# Side-chain replacements in a minibinder against a luciferase domain-containing protein

The target is a luciferase domain-containing protein from Roseobacteraceae.

Target sequence: MPLNLPPRIGPQPKTDQEPPQLQYSDISPPHIVEALKAWAFSALDHAREEPTRISVPTARALWLDEAVAASPDAFMPPRGSREFAHFHEDGSMHVVLSDEDERAVMSANWGIPHVYRHKGVKEMLIFAPRDDAEAETVKTIVQASYDHAMSGRF

Starting binder sequence: QSEEEEEIFREFEEALEEILRRRRRRGGGNEDDIRELLREFWKFILKVLDEDYDDLYDKIREKFVERLLELLQ

Structure prediction before any mutation:
Amino acid sequence: MPLNLPPRIGPQPKTDQEPPQLQYSDISPPHIVEALKAWAFSALDHAREEPTRISVPTARALWLDEAVAASPDAFMPPRGSREFAHFHEDGSMHVVLSDEDERAVMSANWGIPHVYRHKGVKEMLIFAPRDDAEAETVKTIVQASYDHAMSGRF
Amino acid sequence: QSEEEEEIFREFEEALEEILRRRRRRGGGNEDDIRELLREFWKFILKVLDEDYDDLYDKIREKFVERLLELLQ
């Protein structure tokens, strides 16, 4: 199902130009981050919360259950990892998306490629939601990443 | 292959120890030390991006986290 996003209003927020590529303007209020993570770690049936294997230790990750057959293209490094998303304390996140959904995210001003996209890191940085309405939009992006990971089933 | 992995690990360890030696000489850490540690971890990630070095990755990740937490104290 194609990702259809309300545009993010306003200028692109400021982000680091090297990993971990954190966001430092328009960061989320803490209660928005807490609610988004609580949703993510309970609402995705075949995923679980794990420590990130690739970002700063304060980031929490979504991992796809090992029993689910899935495309390796849906996961972050290293090879064999089942991490498809992780959440930063600032409210931004990295996710792996299909090519189609990456285009939708960029067109709606909701994200940019990882700073090392040109070196083969296929993650998207998703901008921090500023309020409840934006958090609902970001949930659909997280869902799209999960659906992408699940697309290798069967 | 195991010799390559051991060399990669030693190079990473040596880079991290140099960061810590500079910190000790200064009498404390700073933001530059944290950024340099992150850069060293990402040099490793990029070096092995397409490789199946899962055990090496775990060792490197564990060392990285340990040292990062030391720098934050």
């Amino acid at each position: 199902m194609p990702l259809n996003l309300p545009p993010r209003i306003g200028p692109q927020p400021k982000t680091d130009q090297e990993p971990p590529q954190l966001q430092y303007s328009d960061i989320s209020p803490p209660h928005i981050v807490e609610a988004l993570k609580a949703w993510a770690f309970s609402a995705l049936d075949h995923a679980r919360e794990e420590p990130t294997r690739i970002s700063v230790p304060t980031a929490r990750a979504l991992w796809l259950d090992e029993a689910v057959a899935a495309s390796p293209d849906a996961f972050m490094p290293p090879r064999g990892s089942r991490e498809f998303a992780h959440f930063h304390e600032d409210g931004s996140m990295h996710v792996v998306l299909s090519d189609e959904d990456e285009r939708a995210v960029m067109s709606a001003n909701w994200g940019i490629p990882h700073v090392y996209r040109h070196k083969g890191v296929k993650e998207m940085l998703i901008f921090a939601p500023r309020d409840d309405a934006e958090a609902e939009t970001v949930k659909t992006i997280v869902q799209a990443s999960y659906d992408h990971a699940m697309s290798g089933r069967f | 292959q195991s010799e390559e992995e051991e060399e990669i690990f030693r190079e990473f360890e040596e880079a991290l120890e140099e960061i810590l030696r500079r910190r000790r000489r200064r009498g404390g850490g700073n933001e530059d030390d944290i950024r340099e540690l992150l850069r060293e971890f990402w040099k490793f990630i990029l070096k092995v991006l397409d490789e199946d070095y899962d055990d090496l990755y775990d060792k490197i990740r564990e060392k990285f986290v340990e040292r990062l937490l030391e720098l934050l104290q």

All structures and outcomes here come from computational prediction, not from measurement.

## Round 1: p.Leu68Tyr

Leu68, in the binder's third helix, rests against target Pro57. With tyrosine in its place, the design is predicted to bind better and becomes the current lead.

Tyr68 keeps the proline contact and also reaches target Val56. Binder Phe64 now meets the same proline, while binder Asp54 loses its salt bridge to target Arg53. The broad aromatic ring probably covers this nonpolar stretch of loop more fully than leucine can.

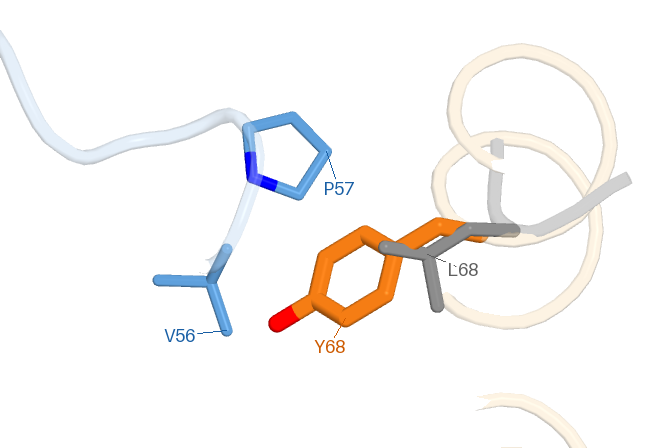
The p.Leu68Tyr replacement beside target Val56 and Pro57, with the old side chain in gray, the new one in orange and target residues in blue. These views use one predicted model apiece and draw its polar contacts as dashes; some don't hold up in repeat predictions, and the text doesn't count them.

## Round 2: p.Val65Trp + p.Leu69Tyr

Both positions lie in the binder's third helix, where Val65 sits against target Pro57 and Leu69 only grazes it. The pair is expected to reduce affinity, so the current lead stays.

Both new rings contact that proline, and Trp65 extends to target Pro51. However, binder Arg61 loses its hydrogen bond to the backbone of target Ser55. The added bulk may disturb the neighboring polar contacts, though neither replacement can be singled out.

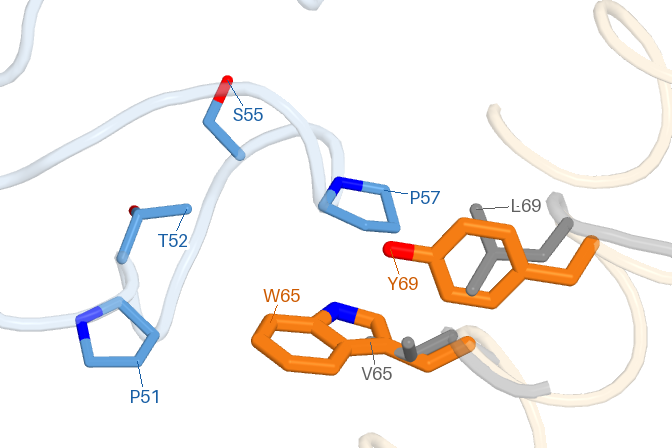
The p.Val65Trp + p.Leu69Tyr replacements with target Pro51, Thr52, Ser55 and Pro57.

## Round 3: p.Trp42Arg + p.Arg61Tyr

Trp42, in the binder's second helix, nestles among target Pro19, Ile54, His114, Tyr116 and Val121. Arg61, in the third, hydrogen-bonds to the target backbone at Thr52 and Ser55 and lies along Arg53 and Ile54. This variant is predicted to bind far worse and is dropped.

Tyr61 preserves the arginine's contacts, whereas Arg42 retains only target Pro19 and Tyr116. Losing tryptophan is thus the likelier cause, since a slender, charged chain is a poor substitute for a wide ring in largely nonpolar surroundings. The paired change leaves that unproven.

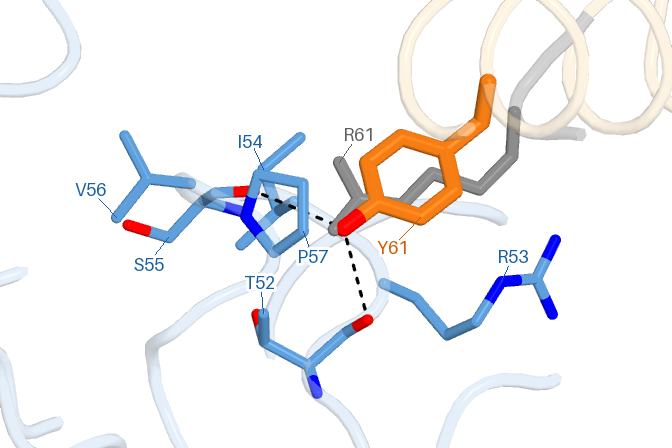
The p.Arg61Tyr replacement beside the target segment from Thr52 to Pro57.

## Round 4: p.Arg39Gln + p.Ile45Leu

In the binder's second helix, Arg39 forms a salt bridge with target Glu18, and Ile45 touches target Ile54. Predicted affinity is about the same after both replacements, and the current lead is retained.

Gln39 hydrogen-bonds to the same glutamate, and Leu45 meets the same isoleucine. Each seems to offer enough of the original chemistry to stand in for its predecessor.

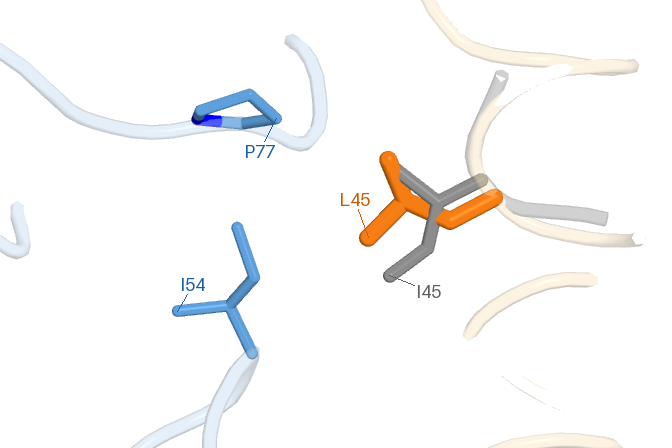
The p.Ile45Leu replacement with target Ile54 and Pro77.

## Round 5: p.Glu51Gln

Glu51, in the loop between the binder's second and third helices, just brushes target Arg79. Glutamine here is computed to be neutral and is not adopted.

The contact remains marginal, which suggests that the negative charge contributes little at this position.

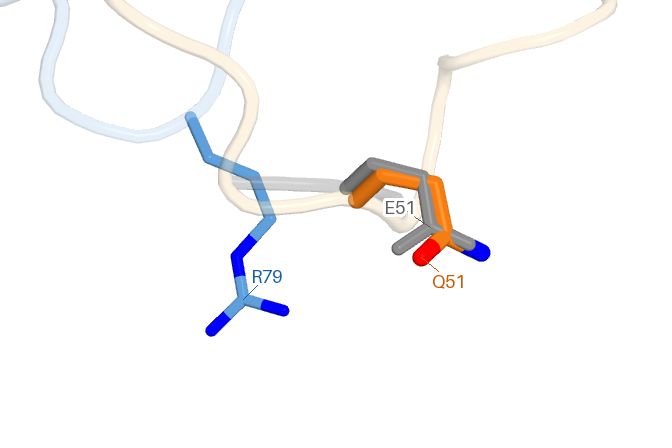
The p.Glu51Gln replacement near target Arg79.

## Round 6: p.Asp50Glu

The adjacent binder residue, Asp50, also has only a glancing contact with target Arg79. Lengthening it to glutamate leaves expected affinity essentially unchanged, and the current lead stands.

Glu50 finds no lasting partner on the target. Binder Leu49 gains a contact with target Pro78, and binder Asp54 pairs with target Arg79, without evident benefit. Position 50 appears to be peripheral.

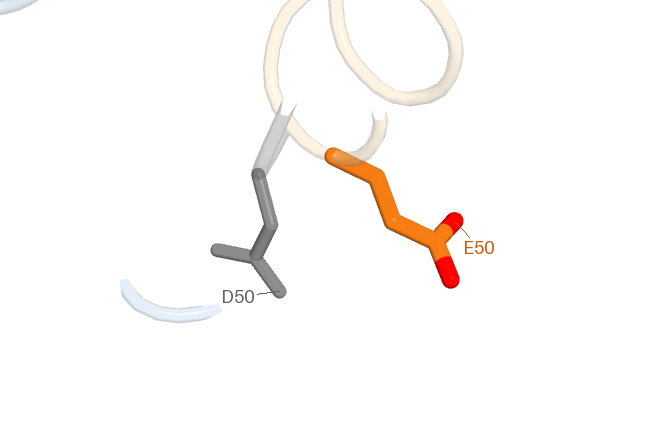
The p.Asp50Glu replacement, with the old binder superimposed on the new pose and no target residue near enough to draw.

## Round 7: p.Tyr68Arg

Binder Tyr68 covers target Val56 and Pro57. Arginine at this position is computed to be strongly unfavorable, so tyrosine stays.

Arg68 touches only the proline. Binder Arg35 picks up target Pro20, but several polar links disappear: binder Tyr57 and Asp58 lose their respective hydrogen bond and salt bridge to target Arg53, and binder Arg61 loses its hydrogen bond to target Thr52. Taken with the leucine comparison, this suggests that the patch prefers a broad, uncharged surface, which may also steady the rest of the helix.

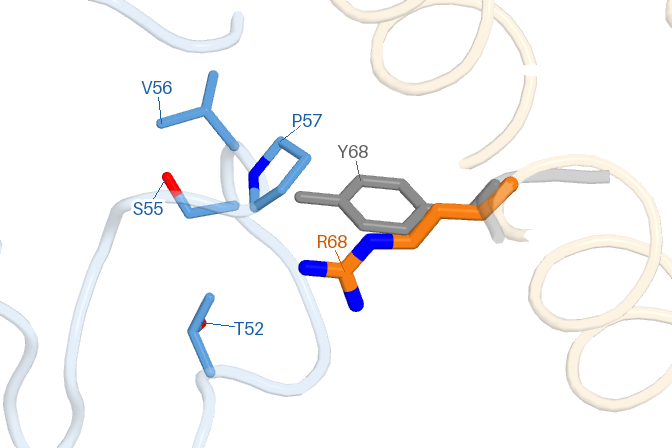
The p.Tyr68Arg replacement with target Thr52, Ser55, Val56 and Pro57, the old binder superimposed on the new pose.

## Round 8: p.Leu49Lys + p.Leu72Ala

Leu49, in the binder's loop, lies against target Pro77 and Gly120, while Leu72, near the end of the third helix, has no consistent target contact. Together the replacements are expected to enhance affinity, and both join Tyr68 in the current lead.

Lys49 keeps the leucine's contacts and adds a hydrogen bond to the backbone of target Lys119. The salt bridge from binder Asp54 to target Arg53 also returns. Lysine plausibly fits because its hydrocarbon stem provides packing while its amino group reaches a backbone carbonyl. Ala72 remains off the interface, but an indirect contribution cannot be excluded.

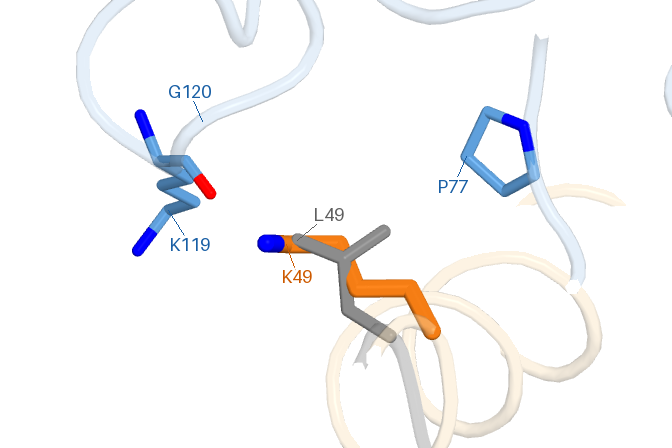
The p.Leu49Lys replacement with target Pro77, Lys119 and Gly120.

## Round 9: p.Trp42Phe

Binder Trp42, surrounded by target Pro19, Ile54, His114, Tyr116 and Val121, now changes alone to phenylalanine. The variant is predicted to bind far worse and is set aside.

It cannot be placed reliably on the target, so its contacts are unknown. Aromatic character alone seems insufficient, and the larger indole ring may be needed to span the target loops that converge here.

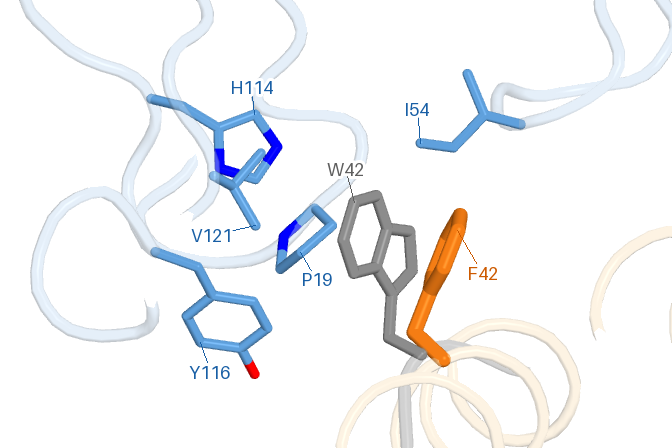
The p.Trp42Phe variant superimposed on the earlier design's pose, with target Pro19, Ile54, His114, Tyr116 and Val121.

## Round 10: p.Phe64Gln

In the current lead, Phe64 of the third helix only skims target Ser55 and Pro57. Glutamine is expected to reduce affinity sharply, and phenylalanine is kept.

Again, no trustworthy binding arrangement emerges. The light original contacts do not explain so large an effect. One possibility is that phenylalanine supports the binder's own helix packing, a role that polar glutamine would fill poorly.

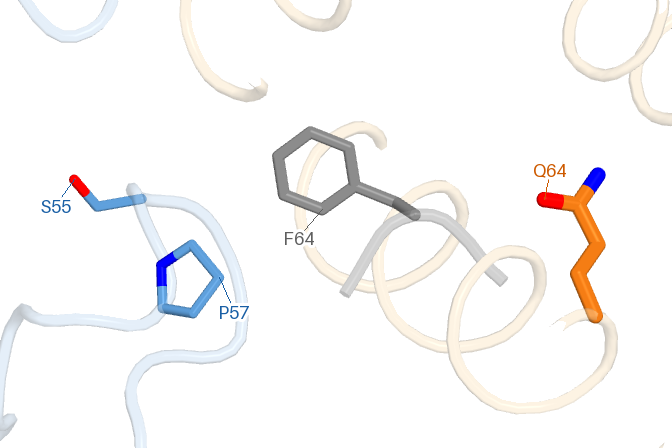
The p.Phe64Gln variant superimposed on the earlier design's pose, with target Ser55 and Pro57.

## Round 11: p.Phe41Met + p.Asp50Glu

Phe41, in the binder's second helix, presses against target Ile54, and binder Asp50 lies at the fringe of target Arg79. The combination is computed to be highly unfavorable and is discarded.

Met41 still meets the isoleucine, while Glu50 has no stable partner. Binder Arg35 and Leu38 gain contacts, but binder Lys49 slips off target Pro77 and Gly120, and binder Asp54 parts from target Arg53. Since p.Asp50Glu is neutral in round 6, suspicion falls on flexible methionine, which may position the helices less firmly than a ring. That earlier test has leucine at binder position 49, however, so the attribution is tentative.

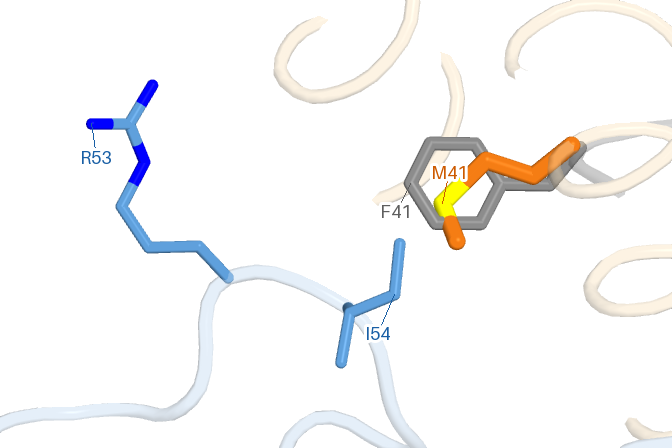
The p.Phe41Met replacement with target Arg53 and Ile54.

## Round 12: p.Lys49Asp + p.Asp52Ala

Binder Lys49 contacts target Pro77 and Gly120 and bonds to the Lys119 backbone. In the same binder loop, Asp52 forms a salt bridge with target Arg79. Changing both gives a design predicted to bind worse, which is not carried forward.

Asp49 only grazes target Pro77, Pro78 and Arg79, and Ala52 touches that arginine without pairing with its charge. Target Arg53 loses its salt bridge to binder Asp54 and its packing with binder Tyr57. Shorter reach at position 49 and lost charge at position 52 could both contribute.

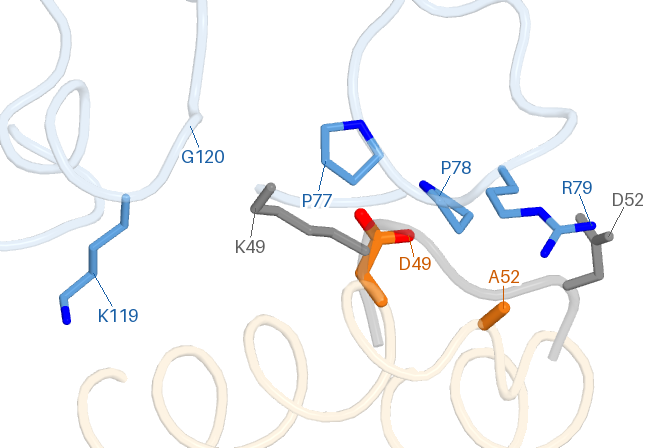
The p.Lys49Asp + p.Asp52Ala replacements with target Pro77, Pro78, Arg79, Lys119 and Gly120.

## Round 13: p.Lys49Ser

Here serine alone replaces binder Lys49, which spans target Pro77, Lys119 and Gly120. The change is expected to reduce affinity, so the current lead keeps lysine.

Ser49 instead touches target Pro78 and makes a backbone-to-backbone hydrogen bond with target Arg79. Binder Asp54 again loses its salt bridge. The new bond apparently cannot compensate for a side chain too short to connect the two target loops.

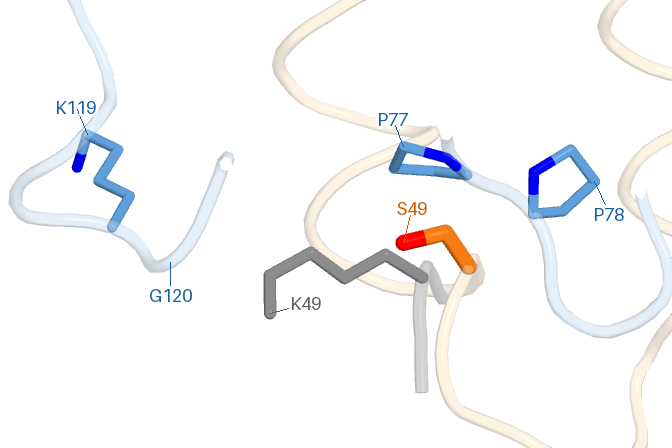
The p.Lys49Ser replacement with target Pro77, Pro78, Lys119 and Gly120.

## Round 14: p.Arg39Ala + p.Asp52Tyr

Binder Arg39 and Asp52 form salt bridges with target Glu18 and Arg79, respectively. Replacing them is computed to be unfavorable, and the current lead is unchanged.

Ala39 makes no persistent contact, and Tyr52 scarcely reaches the target arginine. Losing both charge pairs without substitute hydrogen bonds probably explains the result, although their separate shares are unknown.

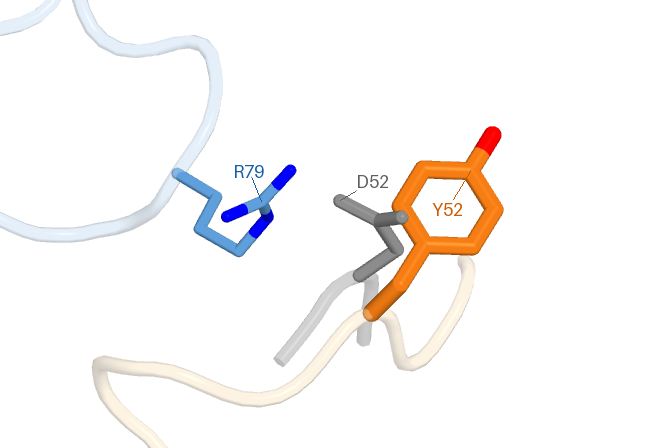
The p.Asp52Tyr replacement near target Arg79.

## Round 15: p.Arg61Gly + p.Phe64Leu

Binder Arg61 engages the target loop from Thr52 to Ser55 through hydrogen bonds and packing, while binder Phe64 lightly touches target Ser55 and Pro57. The double variant is predicted to bind worse and is not kept.

Gly61 loses hold of the loop, and binder Tyr57 loses its hydrogen bond to target Arg53. Binder Leu64, Leu38 and Tyr68 gain packing with target Pro57, Val56 and Thr58, respectively. These additions seem unable to offset the missing bonds, and glycine may also weaken the helix, but neither replacement is tested alone.

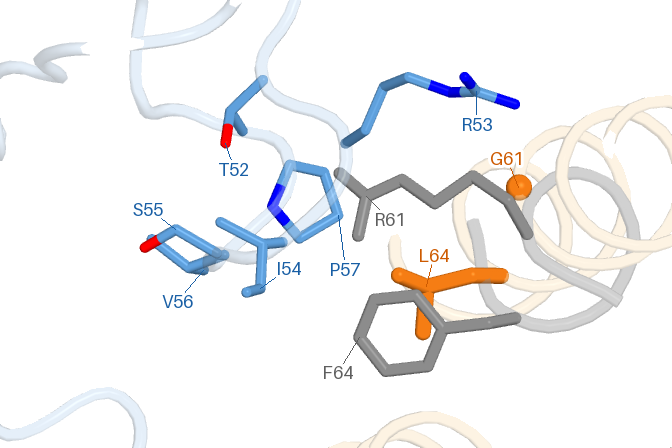
The p.Arg61Gly + p.Phe64Leu replacements beside the target segment from Thr52 to Pro57.

## Round 16: p.Ile45Val

Binder Ile45 leans on target Ile54. Trimming it to valine makes little difference to predicted affinity, and isoleucine remains.

Val45 has only faint contact with target Ile54 and Pro77. As with leucine in round 4, a similar aliphatic side chain appears adequate, perhaps because binder Phe41 and Trp42 also cover the target isoleucine.

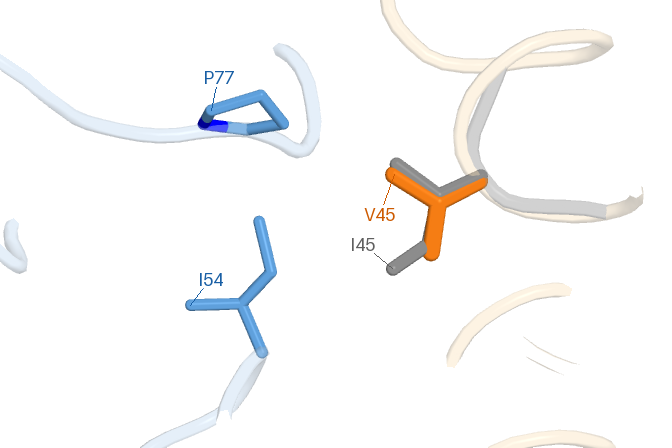
The p.Ile45Val replacement with target Ile54 and Pro77.

## The resulting design: p.Leu49Lys + p.Leu68Tyr + p.Leu72Ala

The best design overall is the lead from round 8. It is predicted to bind far better than the starting design, and its interface is modelled with confidence.

Final binder sequence: QSEEEEEIFREFEEALEEILRRRRRRGGGNEDDIRELLREFWKFILKVKDEDYDDLYDKIREKFVERYLELAQ

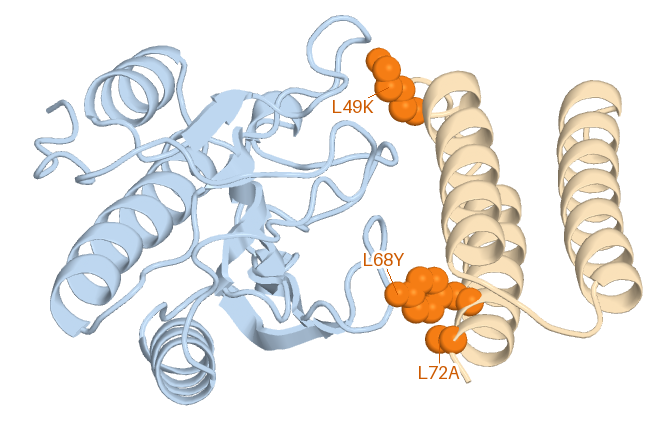
The whole final complex, with the target in pale blue, the binder in pale orange and the side chains that differ from the start as orange spheres.

## What this target wants from a binder

The predictions favor a binder that covers nonpolar patches on the target's loops while hydrogen-bonding to their backbone. On the binder's second helix, this means tryptophan at position 42, with Phe41 and an aliphatic residue at 45 against target Ile54. On the third helix, tyrosine is the preferred residue tried at 68, where it covers target Val56 and Pro57.

The favored polar contacts come from binder Tyr57 and Arg61, which bond to the target backbone, and from a long donor such as lysine at 49. Binder Asp54 and Asp58 pair with target Arg53, and binder Asp52 with target Arg79. Opposite target Glu18, either arginine or glutamine appears acceptable at binder position 39.

The predictions argue against a smaller ring at binder position 42, arginine at 68, short polar residues at 49, and glutamine at the lightly contacting position 64. Paired replacements also counsel caution with methionine at 41, glycine at 61, large rings at both 65 and 69, and removal of the salt bridges at 39 and 52 together.